Computed variants of an antibody Fv against a bacterial nucleotidyltransferase domain protein

A tryptophan on a β-strand was the most distinctive residue of the site studied here. Around it lay helix residues and loops offering both charged and greasy surface. The target was a nucleotidyltransferase domain-containing protein from Bacteria; enzymes of this family transfer nucleotide groups. The binder was an antibody Fv, with a heavy chain (HC) and a light chain (LC). Structures and changes in binding alike were computed, never measured.

Target: MRFGLSETEYEFITETIVKPLAAHGATVWCFGSRARGNNLRFSDLDLMVDAPADLQSQLDELAEQLVESNFPYKVDVVQLRNFAKAYLENFYRERVLWDSGLKSEKSQP
Starting design: VH: QVQLVQSGAELKKPGSSVKVSCKASGYTFIEYDMNWVKQAPGQGLEWIGRINTYLGTTHYNQDFKDKATLTVDKSTNTAYMELSSLRSEDTAVYYCARIYFFALDDWGQGTLVTVSS VL: DIQMTQSPSTLSASVGDRVTITCKASENINDDLSWYQQKPGKAPKLLIYGADILHTGVPSRFSGSGSGTDFTLTISSLQPDDFATYYCGQFLDYVGTFGQGTKVEVK

The predicted pose of the binder on its target:
């Protein structure tokens, strides 16, 4: 189970958040307990967005989609450009890239 | 143990091109952007550009936008820099370097490119 | 573009001296400044990142300070191994710049 998510949950986040943001030049990283592998069953899903452009309007739109979706956990999506400096070292230490399978998407019809 | 191993020295004529390789090992290649740095003989360090090794997106120093092209091959954990339309002022040692936490924490050994008529 | 200005360009010092090198950014870079050491014929190596955090394996005689636009690298007691060229650099916002370098040489 990647990030303590079911395959259905993982796939939903991949299609709803990660792939749309990759189309805007962003990488998406998991951090917090789900990246460390010590999460509780209903722990928040903490996602960091790293992009050269400010993507706040895209994130606001995705947040609306999440509210409408019945996804069972709180999903916190923050931009690296806005992240508090005091927490950056811990983020870099624990971060795990959300590999959306861009190359495997090309190899499947 | 992080290693960045660059291709060997190149002797080139003006007007030609060169492609320098940087093979990474000891870490997850797609999790770290790769940077390239120029050092002309007796000169300081000059940043050329950066490539996102996962997405393949690039950012260049404006002085190198028409000179350098950065690419990656994720299957071999190798970054490449191609220099086009070589001139004598392109004679330099070129480094690849991994970025982590806004710093270049690991460097290749450097590749000397010499351009002479 | 963020400009990085180092001073001095060259510094003559003796073993045991306290050495300071300064780096000034043309605009606020918070504390996202790094320091590098380069010896002739060798690749640069990272000394300090985040303005004041020592990279793994760097001797404690090296220290960094500063934030915003003004930064300092200090060597508390210069050793023979410390004669080298030093660079500051910043890599915030997908654009990198280096200072012009400071050569620390034997007095």
């Amino acid at each position: 189970m990647r990030f303590g998510l079911s395959e259905t949950e993982y796939e939903f986040i991949t299609e709803t958040i990660v792939k749309p943001l990759a189309a805007h030049g962003a990488t998406v990283w998991c951090f917090g307990s789900r990246a460390r592998g010590n999460n509780l069953r209903f722990s928040d899903l903490d996602l960091m967005v790293d992009a050269p452009a400010d993507l706040q309007s895209q994130l606001d739109e995705l947040a609306e989609q999440l509210v409408e979706s019945n996804f069972p956990y709180k999903v916190d999506v923050v931009q690296l450009r806005n992240f508090a400096k005091a927490y950056l070292e811990n983020f870099y230490r624990e971060r795990v890239l959300w590999d959306s399978g861009l190359k495997s998407e090309k190899s499947q019809p | 143990q992080v290693q960045l191993v660059q291709s060997g020295a190149e002797l080139k004529k003006p007007g030609s091109s060169v492609k320098v390789s940087c093979k990474a090992s000891g870490y997850t290649f797609i999790e770290y952007d790769m940077n390239w740095v120029k050092q002309a003989p007796g000169q300081g360090l000059e940043w050329i550009g950066r490539i996102n090794t996962y997405l393949g997106t690039t950012h260049y120093n404006q002085d190198f936008k028409d000179k350098a092209t950065l690419t990656v091959d994720k299957s071999t954990n190798t970054a490449y820099m191609e220099l086009s339309s070589l001139r004598s002022e392109d004679t330099a040692v070129y480094y690849c370097a991994r970025i982590y936490f806004f710093a270049l924490d690991d460097w290749g050994q450097g590749t000397l490119v010499t351009v002479s008529s | 573009d963020i400009q990085m200005t180092q001073s001095p360009s060259t510094l003559s010092a003796s073993v045991g001296d306290r050495v300071t090198i300064t780096c000034k950014a043309s605009e606020n870079i918070n504390d996202d400044l790094s320091w590098y050491q380069q010896k002739p014929g060798k690749a640069p190596k990272l000394l300090i990142y985040g303005a004041d955090i020592l990279h793994t394996g760097v001797p404690s005689r090296f220290s960094g300070s500063g934030s915003g636009t003004d930064f300092t690298l200090t060597i508390s007691s210069l050793q023979p191994d410390d004669f080298a060229t030093y660079y500051c650099g910043q890599f915030l916002d997908y654009v990198g710049t280096f200072g012009q370098g400071t050569k620390v040489e034997v007095k």

Residues were numbered sequentially along each chain. In the starting model, HC Glu31 lay against target Trp29 and Leu97, HC Tyr54 met target Leu97 and Asp99, the third heavy-chain loop covered target Leu88, Glu89 and Tyr92, and LC Tyr94 met target Asp50, Ala51 and Pro52. Each variant carried one replacement, made in the best design so far.

1. Against the starting design, HC Leu55→Ile, in CDR-H2, was predicted to lose on binding. Leu55 had packed on target Gly25, Ala26 and Thr27, and Ile55 packed on the same three. HC Tyr54 newly touched Thr27, while HC Glu31 gave up a side-chain hydrogen bond to the backbone of target Leu97. The two side chains are equally greasy and equal in size, so the local contacts did not explain the loss; the missing Glu31 bond may have contributed. The starting design was kept.

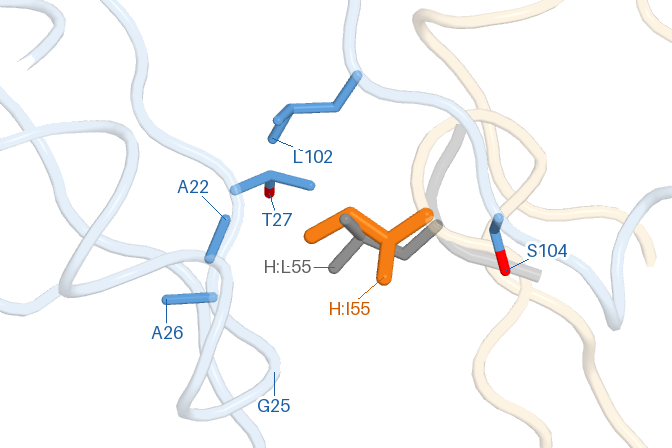
HC Leu55→Ile beside target Gly25, Ala26 and Thr27, with the old side chain in gray, the new one in orange and the target's residues in blue. Each close-up shows one of several predicted models, with close polar atoms joined by dashes; the text follows the consensus of the predictions, so the two can differ.

2. Binding of the binder after HC Tyr32→Arg, in CDR-H1, was predicted to be far worse than that of the best design so far. Tyr32 had only grazed target Arg95. Arg32 set a second positive charge close to it, the modelled pose shifted, and HC Glu31 again lost its hydrogen bond to the backbone of target Leu97. Repulsion between like charges was the likely reason. The replacement was dropped.

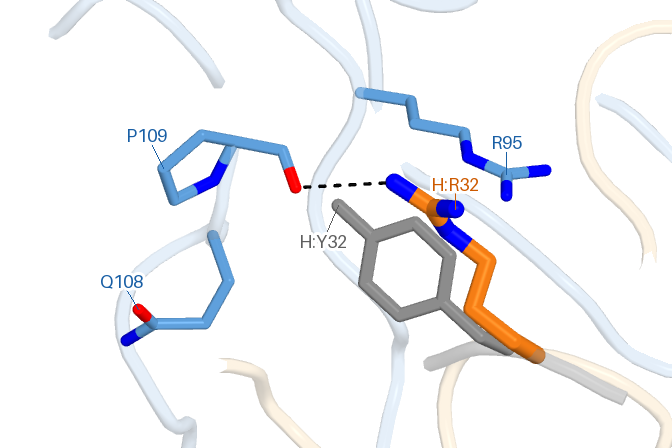
HC Tyr32→Arg near target Arg95, Gln108 and Pro109.

3. Engagement of the target by the HC Tyr32→Trp variant was predicted to wane, by a plain margin. Trp32, like Tyr32, made only slight contact with target Arg95. The change showed next door, where HC Glu31 lost both its packing on target Leu97 and its hydrogen bond to that residue's backbone. The bulkier ring may have crowded its neighbor. Tyr32 stayed.

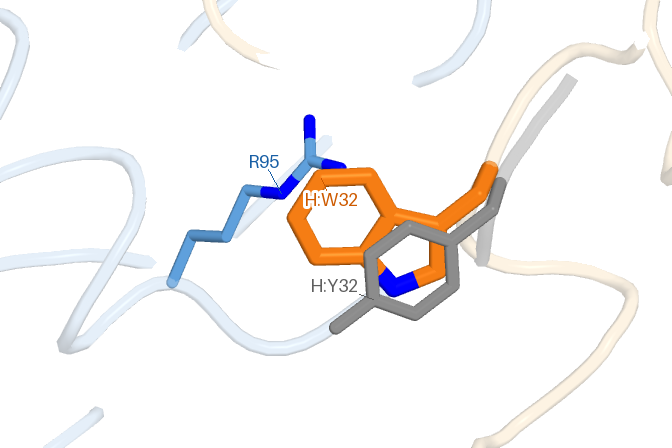
HC Tyr32→Trp near target Arg95.

4. HC Phe101→Gly, in CDR-H3, was worth a look, because it was predicted to improve binding to the target. Phe101 had packed on target Leu88, Glu89 and Tyr92; Gly101 kept only a backbone hydrogen bond to Tyr92. The pose shifted, bringing HC Tyr32 onto Tyr92, HC Phe102 onto target Leu80, and HC Asn52 into a hydrogen bond with target Thr27. HC Glu31 lost its contacts with target Leu97, and HC Leu55 its packing on target Ala26. Removing a bulky side chain may have let the surrounding residues settle better. Gly101 was carried forward.

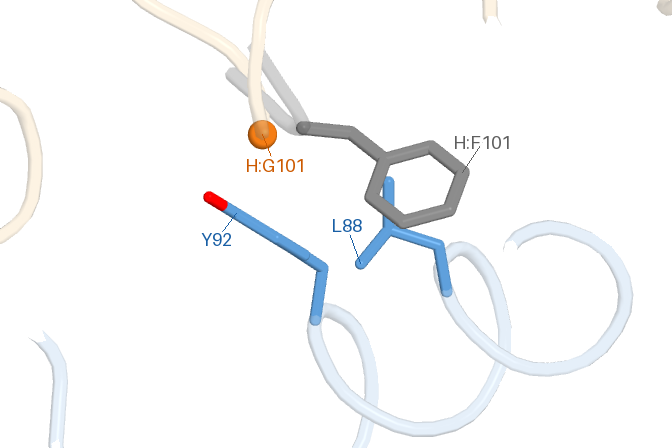
HC Phe101→Gly near target Leu88 and Tyr92, with the old binder laid onto the new pose.

5. Engineered into the best design so far, the LC Tyr94→Asp replacement, in CDR-L3, was predicted to loosen binding to the target severely. Tyr94 had made a hydrogen bond to target Asp50 and packed on target Ala51 and Pro52. The model gave no reliable placement for the variant, so its new contacts could not be read. A negative charge facing the like charge of Asp50 was a probable cause. Tyr94 was retained.

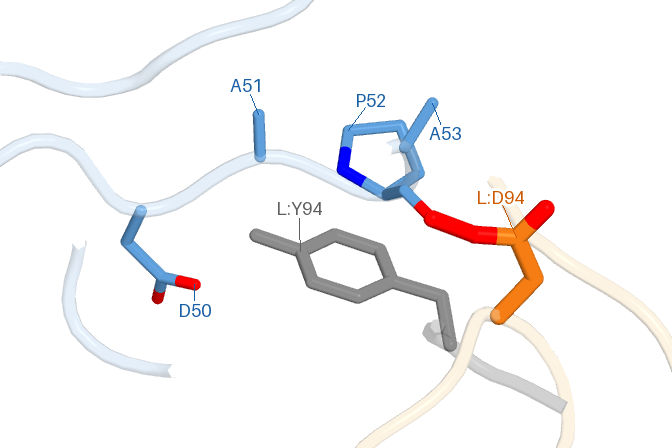
LC Tyr94→Asp near target Asp50, Ala51, Pro52 and Ala53.

6. Against the best design so far, LC Ile53→Val, in CDR-L2, was predicted to tie on binding. Both side chains packed on target Lys85. Around that lysine the partners were reshuffled: LC Asp52 gained a salt bridge, LC Gly50 a backbone hydrogen bond and LC Asp31 a packing contact, while LC Asp32 lost its salt bridge and HC Phe102 its packing. Valine is only slightly smaller than isoleucine and just as greasy, which fits the small effect. Ile53 was kept.

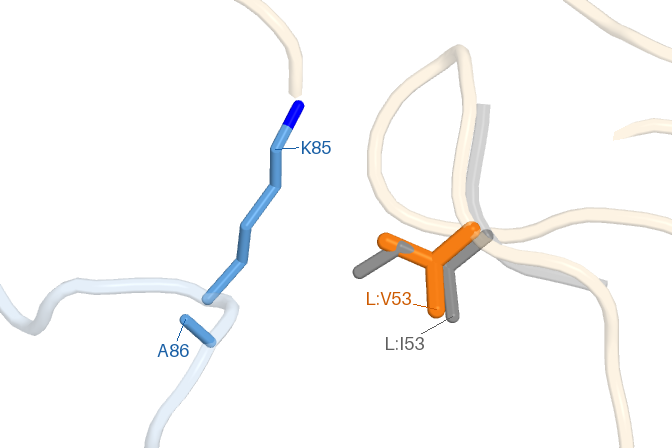
LC Ile53→Val near target Lys85 and Ala86.

7. Binding of the binder after HC Leu55→Arg, in CDR-H2, was predicted to be better than that of the best design so far. In the shifted pose, Leu55 had only skimmed target Gly25, Ala26, Thr27, Ser100 and Leu102. Arg55 was no more firmly seated, lightly meeting target Ala22, Ser100, Leu102 and Ser104, and HC Tyr54 lost its side-chain hydrogen bond to the backbone of Ser100. The contacts therefore did not account for the gain; a long, charged side chain may simply suit this loosely packed spot better than a greasy one. Arg55 was carried forward beside Gly101.

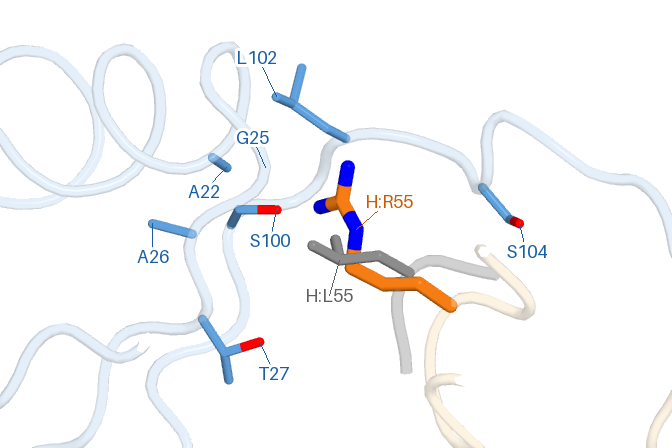
HC Leu55→Arg near target residues including Ala22, Ala26, Ser100, Leu102 and Ser104.

8. Engagement of the target by the LC Asp32→Asn variant, altered in CDR-L1, was predicted to persist unchanged. Asp32 had formed a salt bridge with target Lys85, whereas Asn32 held no lasting contact. LC Asp52 took up a salt bridge with the lysine, LC Gly50 added a backbone hydrogen bond and LC Asp31 packed against it, though HC Phe102 let go. A nearby acid probably compensated for the lost charge. Asp32 was kept.

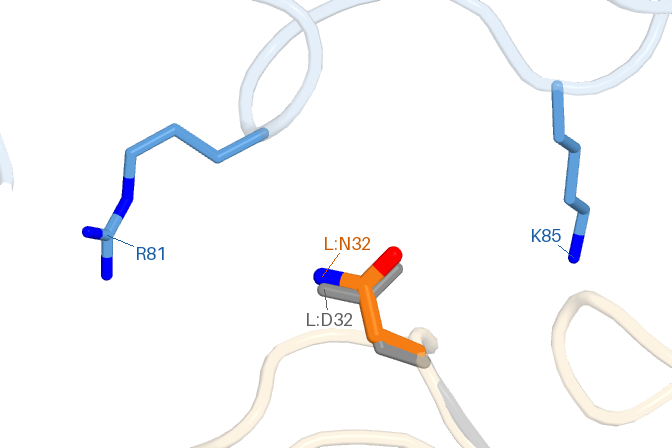
LC Asp32→Asn near target Arg81 and Lys85.

9. HC Tyr100→Ile, in CDR-H3, was worth a look, because it was predicted to impair binding to the target badly. Tyr100 had packed on target Leu88 and Tyr92, with a side-chain hydrogen bond to the backbone of target Glu89. Ile100 kept only the packing on Tyr92. LC Tyr49 gained packing and a hydrogen bond at Glu89, evidently without making up the difference. The lost aromatic ring was the likely cause. Tyr100 remained.

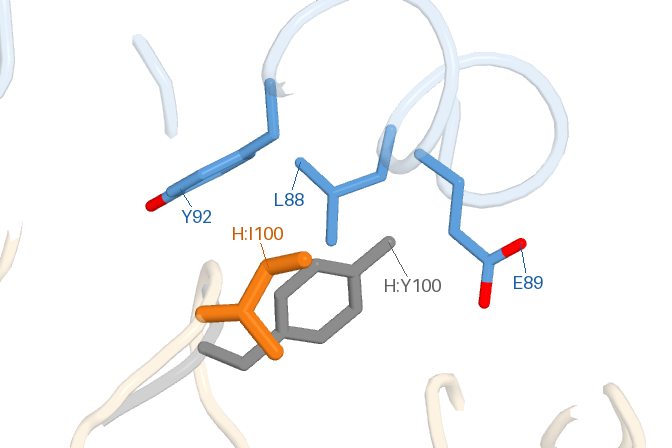
HC Tyr100→Ile near target Leu88, Glu89 and Tyr92.

10. Engineered into the best design so far, the LC Tyr94→Leu replacement, in CDR-L3, was predicted to loosen binding to the target severely. Tyr94 had packed on target Asp50, Ala51 and Pro52 and made a hydrogen bond to Asp50. The variant's position could not be modelled with confidence, leaving no dependable new contacts to compare. Leucine is greasy but has no flat aromatic ring, and that loss may have mattered here. Tyr94 stayed.

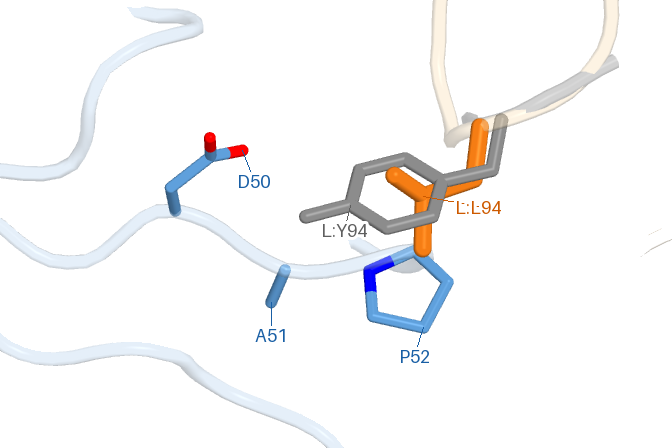
LC Tyr94→Leu near target Asp50, Ala51 and Pro52, with the variant laid onto the earlier design's pose.

11. Against the best design so far, LC Tyr94→Arg was predicted to lose heavily on binding. Arg94 formed a salt bridge with target Asp50 and still packed on target Pro52, but the packing on Asp50 and Ala51 was gone. The pose shifted, and HC His59 came away from Pro52. Opposite charge alone apparently could not stand in for the aromatic ring. The tyrosine was retained.

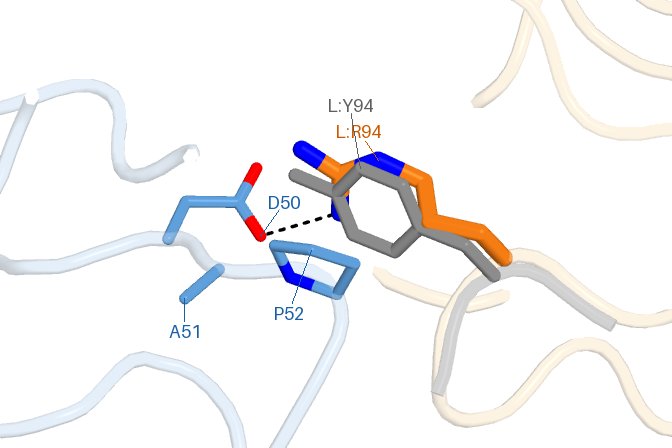
LC Tyr94→Arg near target Asp50, Ala51 and Pro52.

12. Binding of the binder after LC Tyr49→Leu, in the light-chain framework, was predicted to be far worse than that of the best design so far. Tyr49 had made only glancing contact with target Lys85 and Leu88, and Leu49 kept just the touch on Leu88. So large a fall was not explained by such small contacts. The loss of a polar, aromatic side chain may have had effects that the contacts did not show. Tyr49 was kept.

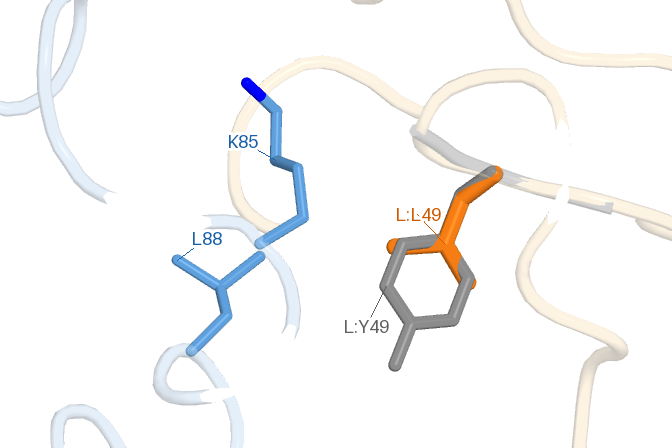
LC Tyr49→Leu near target Lys85 and Leu88.

13. Engagement of the target by the HC Glu31→Pro variant, altered in CDR-H1, was predicted to wane sharply. Glu31 had packed on target Trp29 and made a backbone hydrogen bond to target Arg95. With proline there, no trustworthy pose emerged, so the fate of those contacts was unknown. Proline's rigid ring may have disturbed the backbone that met Arg95. Glu31 remained.

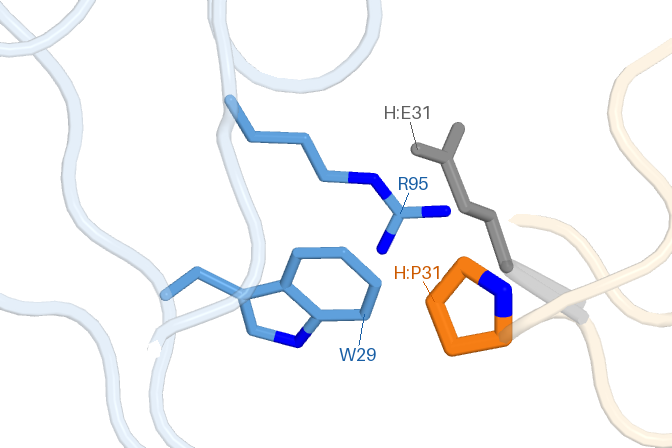
HC Glu31→Pro near target Trp29 and Arg95, with the variant laid onto the earlier design's pose.

14. HC Asn52→Val, in CDR-H2, was worth a look, because it was predicted to improve binding to the target. Asn52 had made a hydrogen bond to target Thr27, while Val52 merely brushed that residue. HC Tyr54 regained its side-chain hydrogen bond to the backbone of target Ser100. The bond to Thr27 was evidently dispensable in the model, perhaps because a greasy side chain costs less to bury than a polar amide. Val52 was carried forward with Gly101 and Arg55.

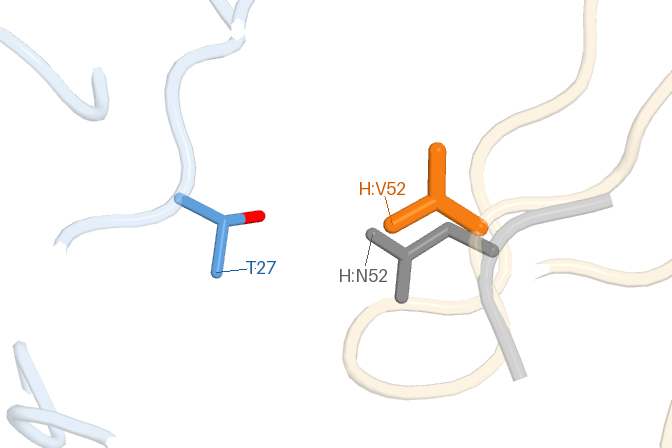
HC Asn52→Val near target Thr27.

15. Engineered into the best design so far, the HC Phe102→Tyr replacement, in CDR-H3, was predicted to preserve binding to the target. Phe102 had packed on target Leu80, Arg81 and Lys85. Tyr102 kept the first two, gave up Lys85, and added a side-chain hydrogen bond to the backbone of Arg81; LC Leu92 also came to rest on Arg81. The added hydroxyl's bond may have offset the lost packing. Phe102 was kept.

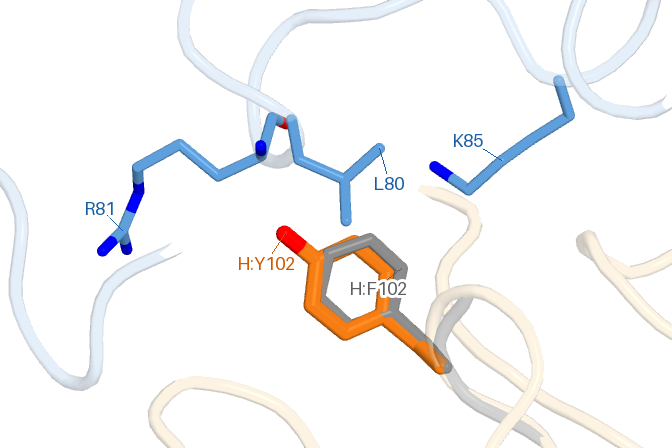
HC Phe102→Tyr near target Leu80, Arg81 and Lys85.

16. Against the best design so far, HC Tyr100→Leu, in CDR-H3, was predicted to lose on binding. Tyr100 had packed on target Leu88 and Tyr92; Leu100 touched both and Glu89 as well. Across the interface, LC Tyr94 lost its side-chain hydrogen bond to the backbone of target Asp50. As with isoleucine at this position, the missing aromatic ring was a likely cause, even though greasy contact persisted. Tyr100 was retained.

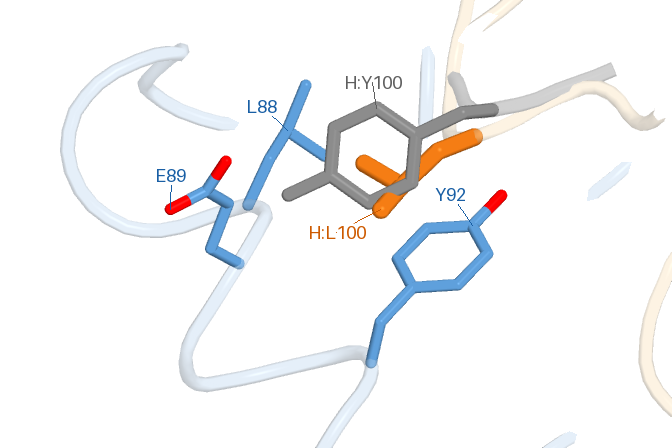
HC Tyr100→Leu near target Leu88, Glu89 and Tyr92.

17. Binding of the binder after LC Tyr94→Phe, in CDR-L3, was predicted to be on par with that of the best design so far. Tyr94 had packed on target Asp50, Ala51 and Pro52, with hydrogen bonds to Asp50 and its backbone. Phe94 kept all the packing but neither bond, while HC Arg50 gained a salt bridge with Asp50. The shared aromatic ring probably did most of the work. Tyr94 was kept.

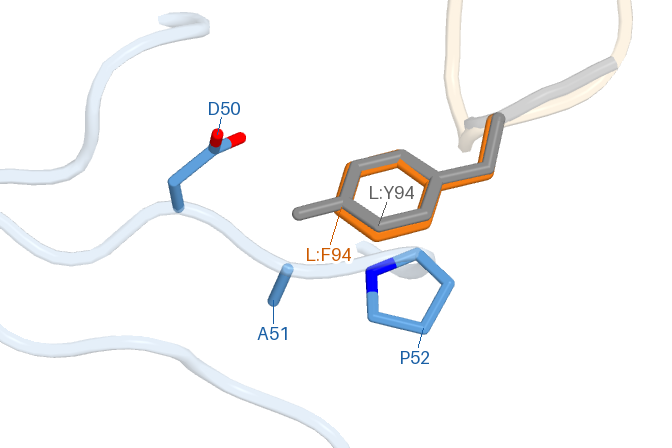
LC Tyr94→Phe near target Asp50, Ala51 and Pro52.

18. Engagement of the target by the HC Tyr54→Arg variant, altered in CDR-H2, was predicted to wane sharply. Tyr54 had packed on target Leu97 and Asp99, with hydrogen bonds to Asp99 and to the backbone of target Ser100. No dependable pose was obtained for Arg54. Arginine could in principle pair with Asp99, but it lacks the aromatic ring that had covered Leu97, a plausible reason for the fall. Tyr54 stayed.

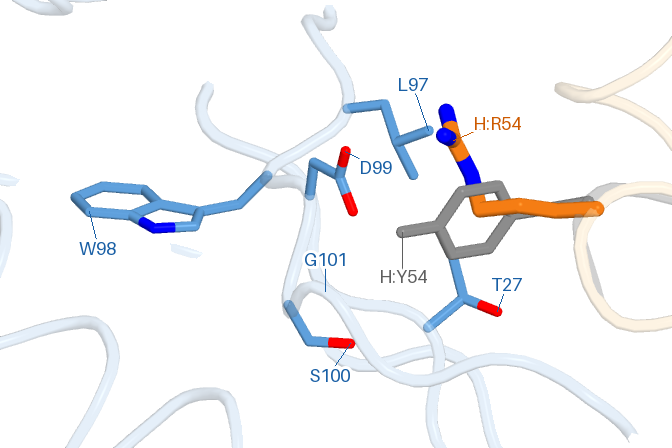
HC Tyr54→Arg near target residues including Leu97, Asp99 and Ser100, with the variant laid onto the earlier design's pose.

The best design overall was the one from the fourteenth trial, combining HC Phe101→Gly, Leu55→Arg and Asn52→Val. It was predicted to bind far better than the starting design, and its modelled interface was confident. In that model Arg55 made a side-chain hydrogen bond to the backbone of target Ala26.

Final design: VH: QVQLVQSGAELKKPGSSVKVSCKASGYTFIEYDMNWVKQAPGQGLEWIGRIVTYRGTTHYNQDFKDKATLTVDKSTNTAYMELSSLRSEDTAVYYCARIYGFALDDWGQGTLVTVSS VL: DIQMTQSPSTLSASVGDRVTITCKASENINDDLSWYQQKPGKAPKLLIYGADILHTGVPSRFSGSGSGTDFTLTISSLQPDDFATYYCGQFLDYVGTFGQGTKVEVK

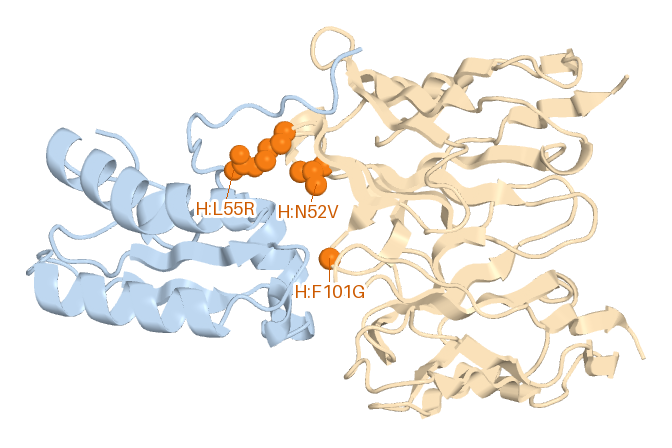
The whole final complex, with the target in pale blue, the binder in pale orange and the side chains that differ from the start as orange spheres.

What this target wants from a binder, as far as the predictions go, is aromatic side chains at a few fixed points. At LC 94, tyrosine and phenylalanine were equivalent over target Asp50, Ala51 and Pro52, while aspartate, leucine and arginine all fell far behind. HC Tyr100, against target Leu88 and Tyr92, was favored over both leucine and isoleucine. HC Tyr54, at target Leu97 and Asp99, was favored over arginine, and LC Tyr49 over leucine, though the latter's contacts left the reason open. At HC 102, phenylalanine and tyrosine served equally well over target Leu80 and Arg81.

Bulk was not welcome everywhere. Glycine was favored over phenylalanine at HC 101, and tyrosine over tryptophan at HC 32. In CDR-H2, the predictions favored arginine at HC 55 over leucine, and isoleucine there had fared worse than leucine in the starting design; valine was favored over asparagine at HC 52.

Charge needs matching to its surroundings. Target Lys85 suits the cluster of light-chain acids, which tolerated the loss of one charge at LC 32. The predictions advise against a positive charge at HC 32, near target Arg95, and a negative one at LC 94, near target Asp50. They also advise against proline at HC 31, whose backbone meets Arg95. Opposite charge is no guarantee either: arginine at LC 94 paired with Asp50 and still lost heavily. The predictions favor securing the aromatic contacts first and adjusting charge around them.